# Side-chain swaps in a nanobody against an acetolactate synthase regulatory domain

A glutamine on one of the target's strands marked this site, where the binder's CDR2 loop lay against it and CDR3 hydrogen-bonded to the backbone on either side. The target was the acetolactate synthase 3 regulatory subunit domain protein from Maricaulaceae, and the binder was a 125-residue nanobody (VHH). Every structure and binding outcome here came from prediction, and none was measured.

Target sequence: MTDTIEIAFRPAEGSVLRLIGLVERRGFEVRGLDLPAMRPDADARLKLSVRSREPGRSLETLGAQIARTHGVIGVQTRPAQAIAEGAS

Starting nanobody: QVQLVESGGGSVQAGGSLRLSCAASGKPLSRLPVGWFRQAPGKEREGVAALSELFDTIYYADSVKGRFTVSLDNAKNTVYLQMNSLKPEDTALYYCAAFRYWSEPGTLSGGDIYWGQGTQVTVSA

Predicted complex (target, then binder):
Amino acid sequence: MTDTIEIAFRPAEGSVLRLIGLVERRGFEVRGLDLPAMRPDADARLKLSVRSREPGRSLETLGAQIARTHGVIGVQTRPAQAIAEGAS
Amino acid sequence: QVQLVESGGGSVQAGGSLRLSCAASGKPLSRLPVGWFRQAPGKEREGVAALSELFDTIYYADSVKGRFTVSLDNAKNTVYLQMNSLKPEDTALYYCAAFRYWSEPGTLSGGDIYWGQGTQVTVSA
Repeated sequence: MTDTIEIAFRPAEGSVLRLIGLVERRGFEVRGLDLPAMRPDADARLKLSVRSREPGRSLETLGAQIARTHGVIGVQTRPAQAIAEGAS
Repeated sequence: QVQLVESGGGSVQAGGSLRLSCAASGKPLSRLPVGWFRQAPGKEREGVAALSELFDTIYYADSVKGRFTVSLDNAKNTVYLQMNSLKPEDTALYYCAAFRYWSEPGTLSGGDIYWGQGTQVTVSA
């Protein structure tokens, strides 16, 4: 199971590579990527499946950092569910 | 950069209904997660309901599921909270918040939060 990051952004030269690079530089391995076709007159979407390279990396902190990136409209993160979901 | 103005608070008897409104300026709420928090006297602020049209996601706190409905009117750039079957424990200062970043599952946490000033809801037994 991987963590998921959804990013809405205004397309600009190099935006996708910068976003992926930020995720990798913050210690998250990109395990999957979904980038629907971008249009010049619409917001773009990037969905990443990521895994932290080390324990203690915060997906929430990464999401906040992405949200402050130039051209990013919004970010929504979804942590991977624990294997023992439904147990107390 | 985003200004939020709440309205629609007031006093009602238990079992009654109210609709809160939050009008936004500065940015379209269709592009920001937006929702409602409340704080009762002596308690911590808690998330009540939120939606993200951008990511097609809706959140409700367990305590309000089935009774409250959050919705967005894009033409008026206004988010609403329809509160039905009100209970005395719903008494609180309700405020609107808009986020640049929204975390899931089950949390109304985020960064770069814009807050309204709040509107009081009081529910008598």

Numbering ran sequentially along each chain, with no antibody scheme applied. Residues below are the binder's unless marked as the target's. Each step was made on the baseline, meaning the best design up to that point.

Step 1. What leucine in place of Phe55 did was sharply reduce predicted binding. In the starting design, this CDR2 ring lay across target Glu6, Ile7 and Ala8 on one strand and target Gly74, Val75 and Gln76 on another. The variant could not be placed reliably on the target. Leucine is also hydrophobic, but it is smaller and not flat, so it probably covered this patch less well. The starting design remained the baseline.

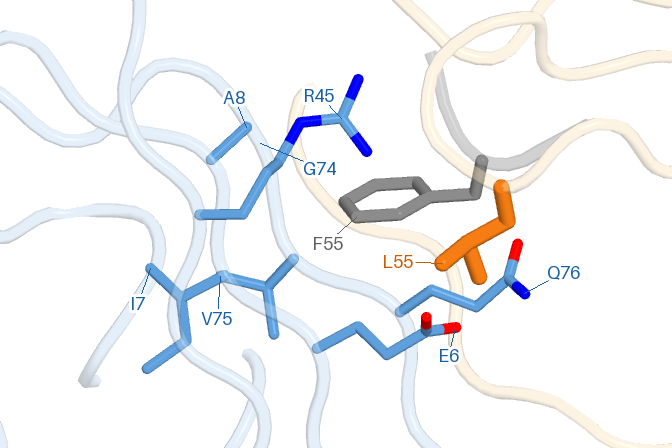
Leucine in place of Phe55, overlaid on the earlier pose, with the old side chain gray, the new one orange and target residues including Glu6, Ala8 and Gln76 blue. Dashes in these pictures mark polar contacts in a single prediction; the text follows the consensus of the predictions, so the two can differ.

Step 2. Next came asparagine in place of Ser52, threonine in place of Leu54 and tyrosine in place of Pro105. The set badly hurt predicted binding and was dropped. Leu54 had rested on target Ala8 and Ile73, with a backbone hydrogen bond to target Arg45. Ser52 had only grazed target Gln76, and Pro105 had no lasting contact. Shortening the leucine was a plausible cause, but no dependable complex emerged and the swaps were not separated.

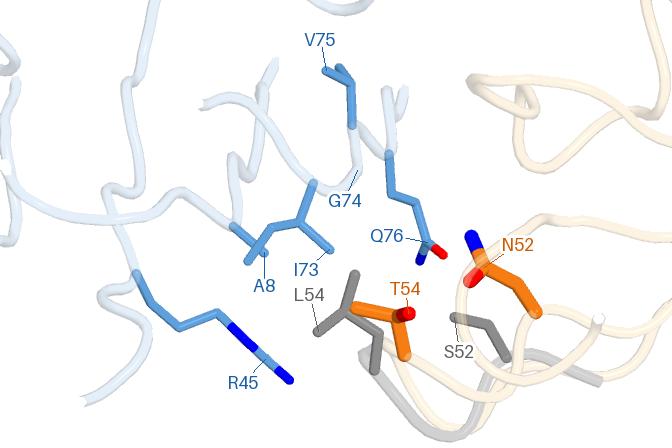
Threonine in place of Leu54 and asparagine in place of Ser52, with target Ala8, Ile73 and Gln76.

Step 3. With methionine in place of Leu54, alanine in place of Thr57 and aspartate in place of Ser109, modelled binding weakened greatly. Alanine could not supply the hydroxyl of Thr57, a residue that had hydrogen-bonded to target Gln76. Methionine was more flexible than the leucine, and aspartate put a negative charge where serine had brushed target Glu60. Any of these might have contributed. The variant had no clear binding mode, and the baseline stood.

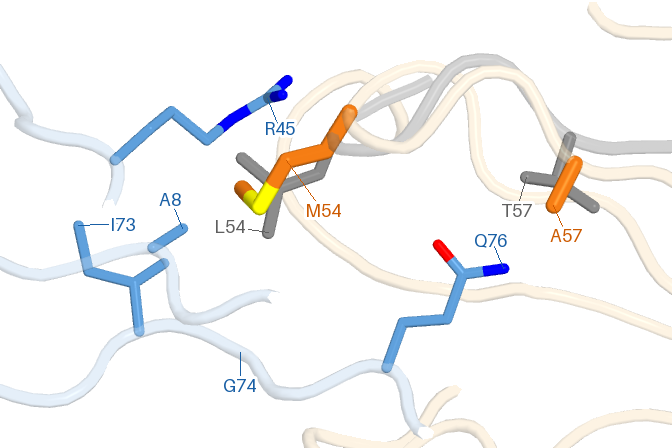
Methionine in place of Leu54 and alanine in place of Thr57, with target Ala8, Ile73 and Gln76.

Step 4. If built with tyrosine in place of Phe55, isoleucine in place of Thr57 and glycine in place of Tyr101, the nanobody was expected to bind far more weakly. Tyr101 in CDR3 had spanned the target's helix (Glu60, Gly63, Ala64) and strand (Val75, Thr77), and glycine removed that side chain entirely. The other swaps added a hydroxyl to the closely packed ring at 55 and removed one beside target Gln76. The model settled on no convincing arrangement, so the cause stayed open and all three were discarded.

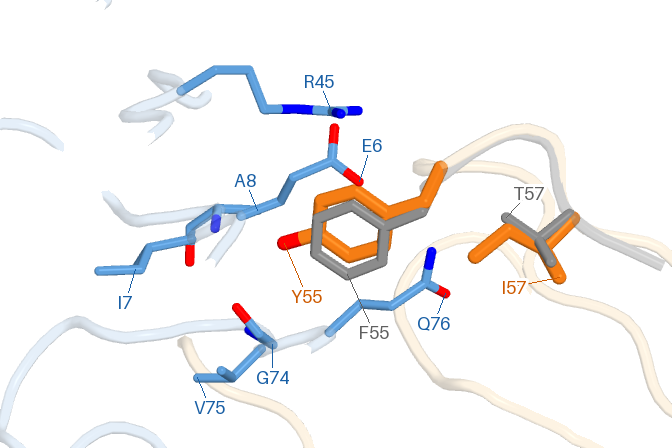
Tyrosine in place of Phe55 and isoleucine in place of Thr57, overlaid on the earlier pose with target Glu6, Ala8 and Gln76.

Step 5. Glutamate in place of Arg31 pushed predicted binding upward. This CDR1 position sat between opposite charges. Arginine had formed a salt bridge with target Asp43 while lying close to the positive target Arg10. Glutamate reversed the arrangement, bridging to target Arg10 and lying near target Asp43, and it still touched target Ile73. Pairing with the target's arginine appeared to be worth more, even though Asp112 lost its salt bridge to target Arg68. This variant became the baseline.

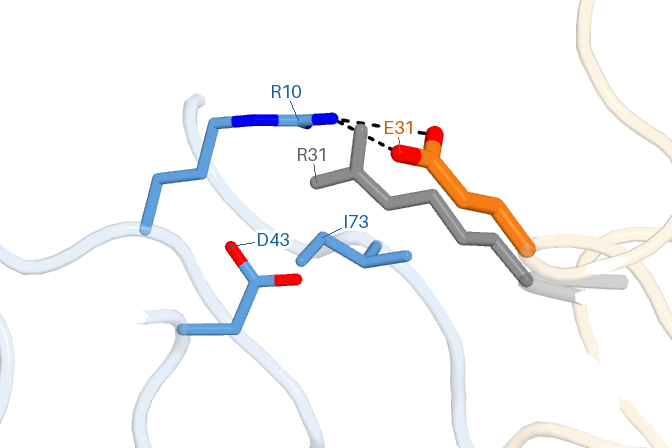
Glutamate in place of Arg31, with target Arg10, Asp43 and Ile73.

Step 6. Glutamate in place of Pro105 was predicted to disfavor complex formation. The proline had made no consistent contact, whereas glutamate leaned on target Pro79, and Leu54 also picked up target Gly74. These added contacts did not explain the decline. Proline restricts the backbone, so it may have helped hold CDR3 in shape. Pro105 was retained.

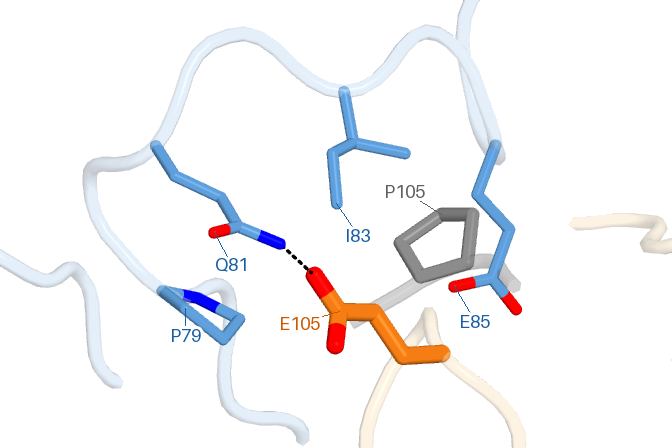
Glutamate in place of Pro105, with the earlier binder overlaid on the new pose and target Pro79, Gln81, Ile83 and Glu85 drawn.

Step 7. What arginine in place of Thr57, glutamine in place of Tyr101 and threonine in place of Ser103 did was boost computed binding. Arg57 kept the hydrogen bond to target Gln76 and also lay against it, despite nearing the like-charged target Arg78. Gln101 traded the tyrosine's broad contact for a hydrogen bond to the backbone of target Glu60, while staying against target Gly63. Thr103 hydrogen-bonded to target Thr77, which serine had hardly reached. Elsewhere, Leu54 gained contact with target Gly74, and Trp102 with target Gln76. This step alone could not divide the credit, and all three swaps entered the baseline.

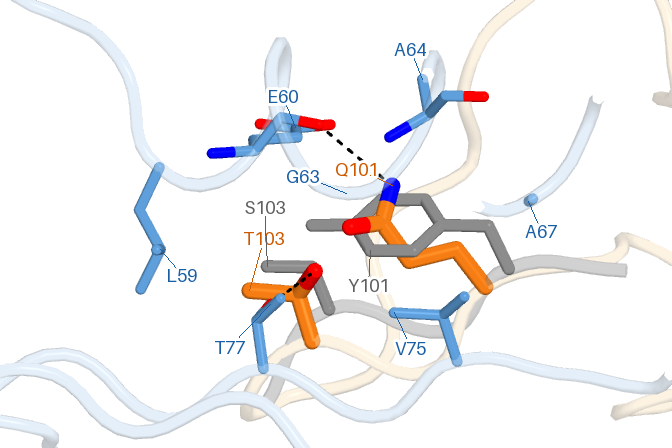
Glutamine in place of Tyr101 and threonine in place of Ser103, with target Glu60, Gly63 and Thr77.

Step 8. This step combined leucine in place of Glu104, arginine in place of Ser109 and methionine in place of Gly110. It severely hurt modelled binding. Leu104 kept the backbone hydrogen bond with target Thr77 and touched target Gln76 and Arg78. Arg109 gained a salt bridge to target Glu60, while Met110 found no stable partner where glycine had skimmed target Ala64. Both Arg57 and Trp102 stopped packing against target Gln76. Those losses, or removing the negative charge beside target Arg78, may have outweighed the new salt bridge. The baseline was unchanged.

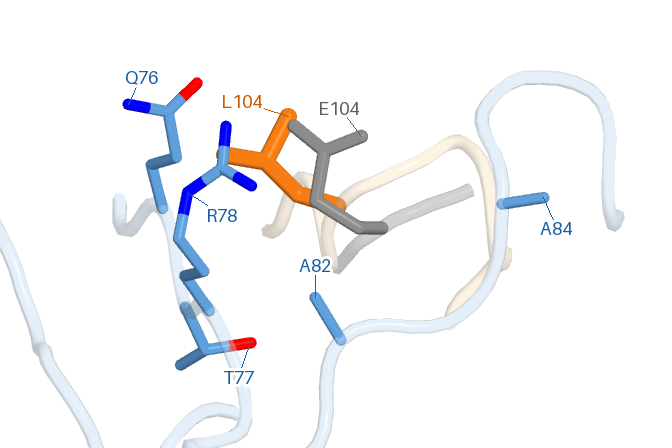
Leucine in place of Glu104, with target Gln76, Thr77 and Arg78.

Step 9. With tyrosine in place of Gln101, predicted binding weakened. The restored ring kept the hydrogen bond to the backbone of target Glu60, made a further one to that residue and lay against target Glu60, Ala64 and Val75, though no longer against target Gly63. The contacts gave no clear reason for the drop; perhaps the slimmer glutamine fitted more easily beside the helix. This reversal isolated one swap from step 7 and supported Gln101, which stayed.

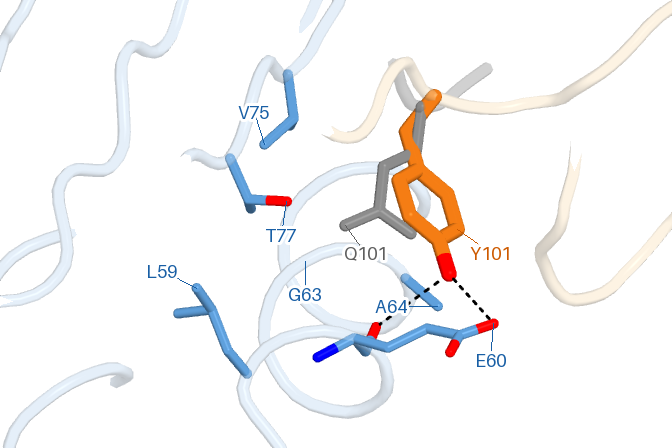
Tyrosine in place of Gln101, with target Glu60, Gly63, Ala64 and Val75.

Step 10. If made with asparagine in place of Tyr59, the nanobody was expected to bind better. Neither residue at this CDR2 position held a regular contact with the target, and the only other difference was that Arg57 ceased to pack against target Gln76. The contacts therefore left the gain unexplained, although an indirect effect on the loop was possible. Asn59 joined the baseline.

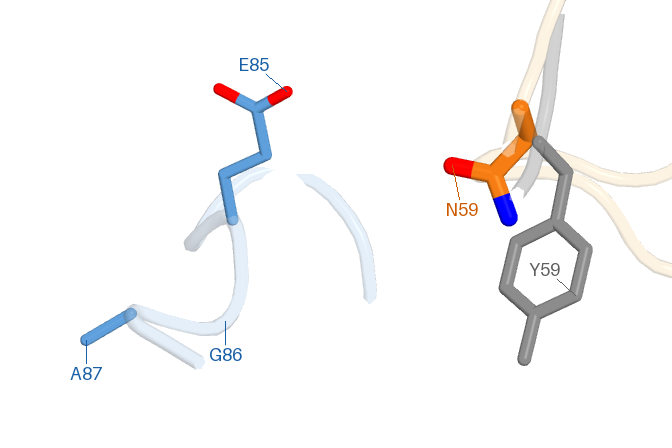
Asparagine in place of Tyr59, with target Glu85, Gly86 and Ala87.

Step 11. Arginine in place of Glu31 pushed computed binding downward. Arginine recovered the salt bridge to target Asp43 but gave up the one to target Arg10, whose positive charge it faced again. Contact with target Ile73 persisted either way, which pointed to charge as the likely difference. The result agreed with step 5, and Glu31 was kept.

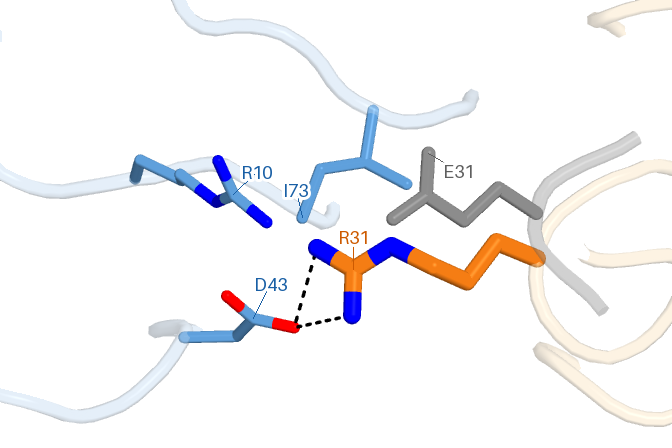
Arginine in place of Glu31, with target Arg10, Asp43 and Ile73.

Step 12. Asparagine in place of Glu31, phenylalanine in place of Trp102 and aspartate in place of Glu104 strongly disfavored the modelled complex. No trustworthy placement remained, and the set was dropped. Trp102 had paired its backbone with target Val75 and Thr77 while resting on target Gln76. Glu104 had continued that pairing and formed a salt bridge with target Arg78. Smaller side chains might have supported this stretch less well, and neutral asparagine could not replace the salt bridge to target Arg10.

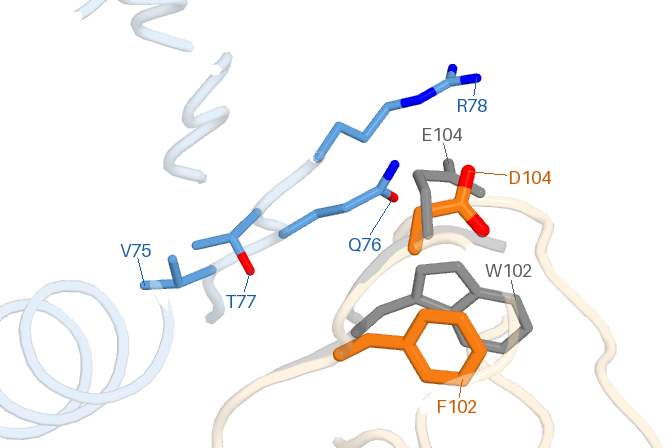
Aspartate in place of Glu104 and phenylalanine in place of Trp102, with target Val75 through Arg78.

Step 13. What leucine in place of Glu31, glutamine in place of Phe55 and serine in place of Trp102 did was cut predicted binding steeply. Together they removed the charge that had paired with target Arg10 and the aromatic residues that had lain against target Gln76. Smaller polar side chains probably could not replace those rings, but the variant's position was too uncertain to assign a cause. The baseline carried on.

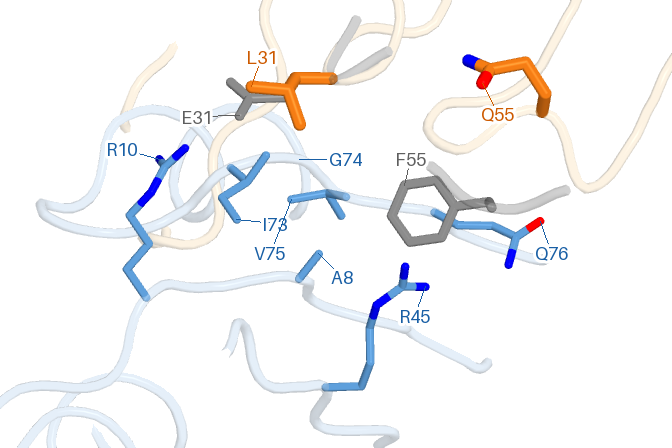
Glutamine in place of Phe55 and leucine in place of Glu31, overlaid on the earlier pose with target Arg10, Ile73 and Gln76.

Step 14. Here the swaps were histidine in place of Phe55, asparagine in place of Thr103 and asparagine in place of Ser109. They greatly hurt expected binding and were not kept. Thr103 had hydrogen-bonded to target Thr77 and touched target Pro79, and Ser109 had by now formed a hydrogen bond to target Glu60. Amides may have lacked the geometry of these short hydroxyl side chains, and histidine offered a smaller, more polar ring at 55. No well-defined complex was available to tell these effects apart.

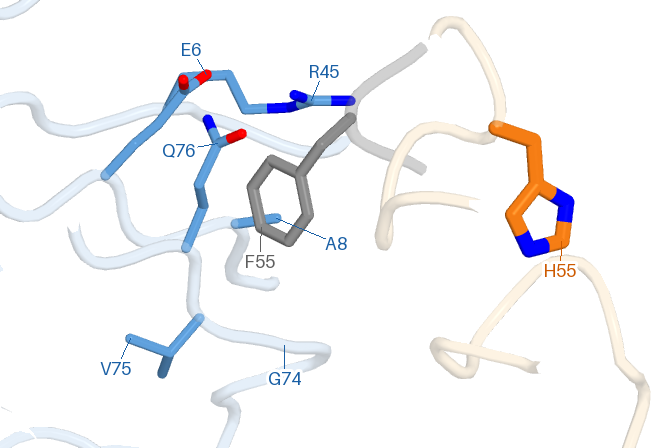
Histidine in place of Phe55, overlaid on the earlier pose with target Glu6, Gly74, Val75 and Gln76.

Step 15. With phenylalanine in place of Leu54, phenylalanine in place of Trp102 and asparagine in place of Gly111, modelled binding fell sharply. Leu54 had nestled among target Ala8, Arg45, Ile73 and Gly74, where a rigid ring might not have fitted. The set also shrank the aromatic residue beside target Gln76 and added a side chain where glycine had just reached target Ala64. The variant found no reliable fit, and the baseline held.

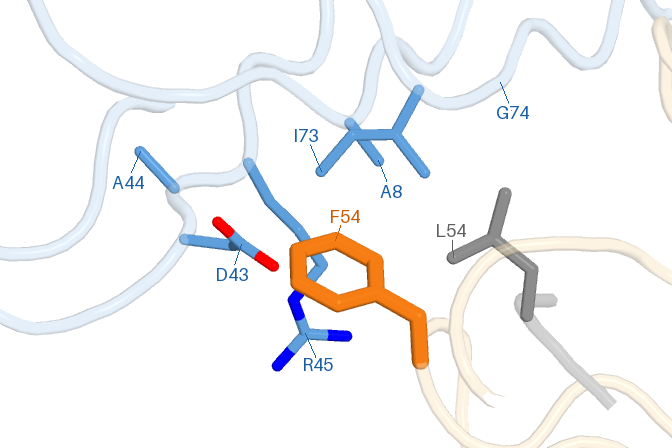
Phenylalanine in place of Leu54, with target Ala8, Arg45, Ile73 and Gly74.

Step 16. If given glutamate in place of Leu54, the nanobody was expected to have severely compromised binding. Nearby target Arg45 offered a possible charge partner, yet no credible complex resulted. Placing a carboxylate against the nonpolar target Ala8 and Ile73 probably cost both hydration and hydrophobic contact. As a lone swap, this showed that position 54 mattered in its own right, and leucine stayed.

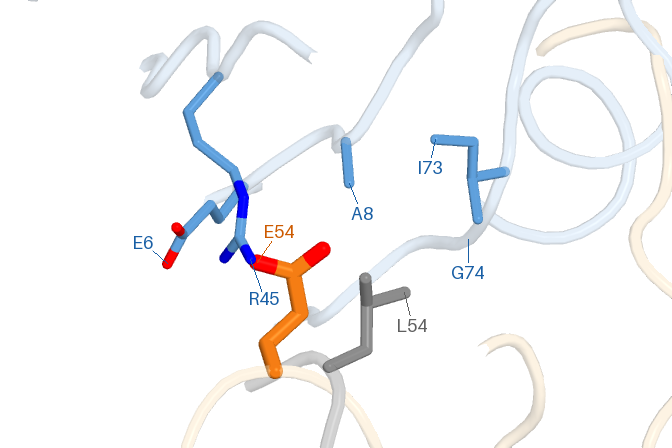
Glutamate in place of Leu54, overlaid on the earlier pose with target Ala8, Arg45 and Ile73.

Step 17. Glutamine in place of Glu31, tyrosine in place of Leu54 and aspartate in place of Ser109 pushed predicted binding far downward. Glutamine neutralized the partner of target Arg10, tyrosine brought bulk to the leucine's patch around target Ile73, and aspartate put a like charge where serine had bonded to target Glu60. Each was a plausible liability, but the binding mode was unresolved. None was carried forward.

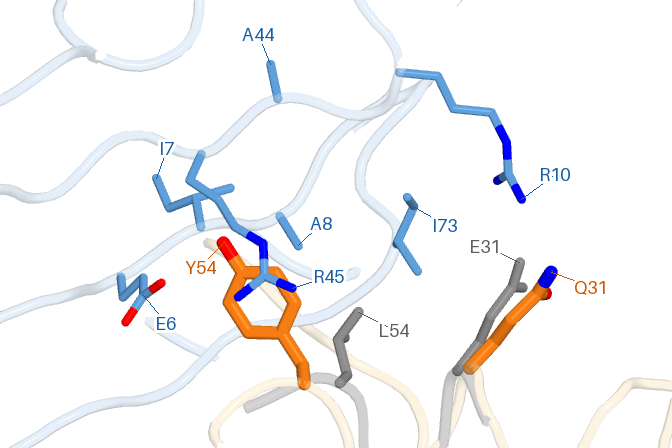
Tyrosine in place of Leu54 and glutamine in place of Glu31, overlaid on the earlier pose with target Ala8, Arg10 and Ile73.

Step 18. Arginine in place of Leu54 was predicted to disfavor complex formation strongly. The nanobody could not be positioned with any certainty. A long, positive side chain presumably suited neither the nonpolar target Ala8 and Ile73 nor the positive target Arg45. Taken with step 16, this suggested that the patch rejected charge of either sign. The baseline kept Leu54.

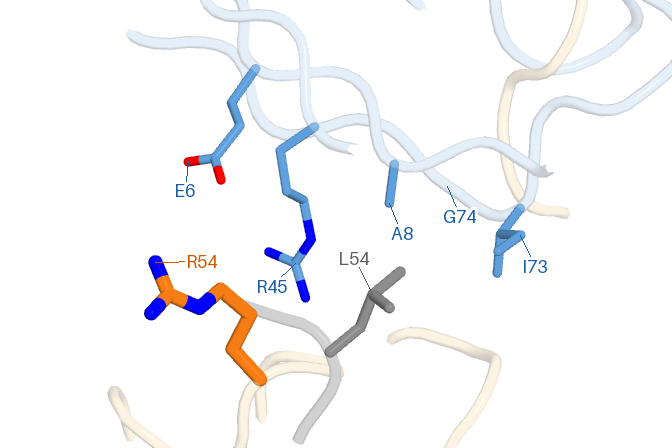
Arginine in place of Leu54, overlaid on the earlier pose with target Ala8, Arg45 and Ile73.

The best design overall was the baseline set in step 10, which carried Glu31, Arg57, Asn59, Gln101 and Thr103. It was predicted to bind far better than the starting nanobody, although its modelled interface was only moderately certain.

Final nanobody: QVQLVESGGGSVQAGGSLRLSCAASGKPLSELPVGWFRQAPGKEREGVAALSELFDRINYADSVKGRFTVSLDNAKNTVYLQMNSLKPEDTALYYCAAFRQWTEPGTLSGGDIYWGQGTQVTVSA

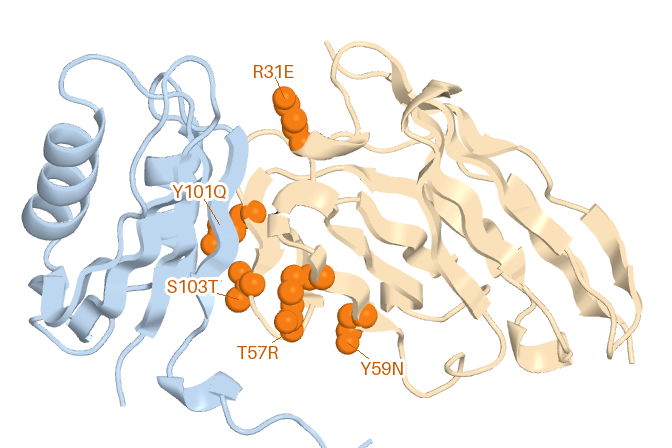
The whole final complex, with the target pale blue, the binder pale orange and the side chains that differ from the start as orange spheres.

Against this target, the predictions favored a CDR3 that paired with the target's strand, using the backbones of Arg100, Trp102 and Glu104 to hydrogen-bond with target Val75 and Thr77. Glutamine was preferred to tyrosine at 101, between the target's helix and strand. The best design also had tryptophan at 102 against target Gln76, glutamate at 104 facing target Arg78, and small hydroxyl side chains at 103 and 109 for target Thr77 and Glu60. Those choices, like Arg57, were only tested in combination. Asn59 helped for reasons the contacts did not reveal.

In CDR1 and CDR2, the predictions favored glutamate at 31 to pair with target Arg10, leucine at 54 on target Ala8 and Ile73, and phenylalanine at 55 across the target's strands. Every variant that altered 54 or 55 was predicted to bind far worse. The clearest things to avoid were arginine at 31, either charge at 54, trading the ring at 55 for leucine, and replacing Pro105 with glutamate.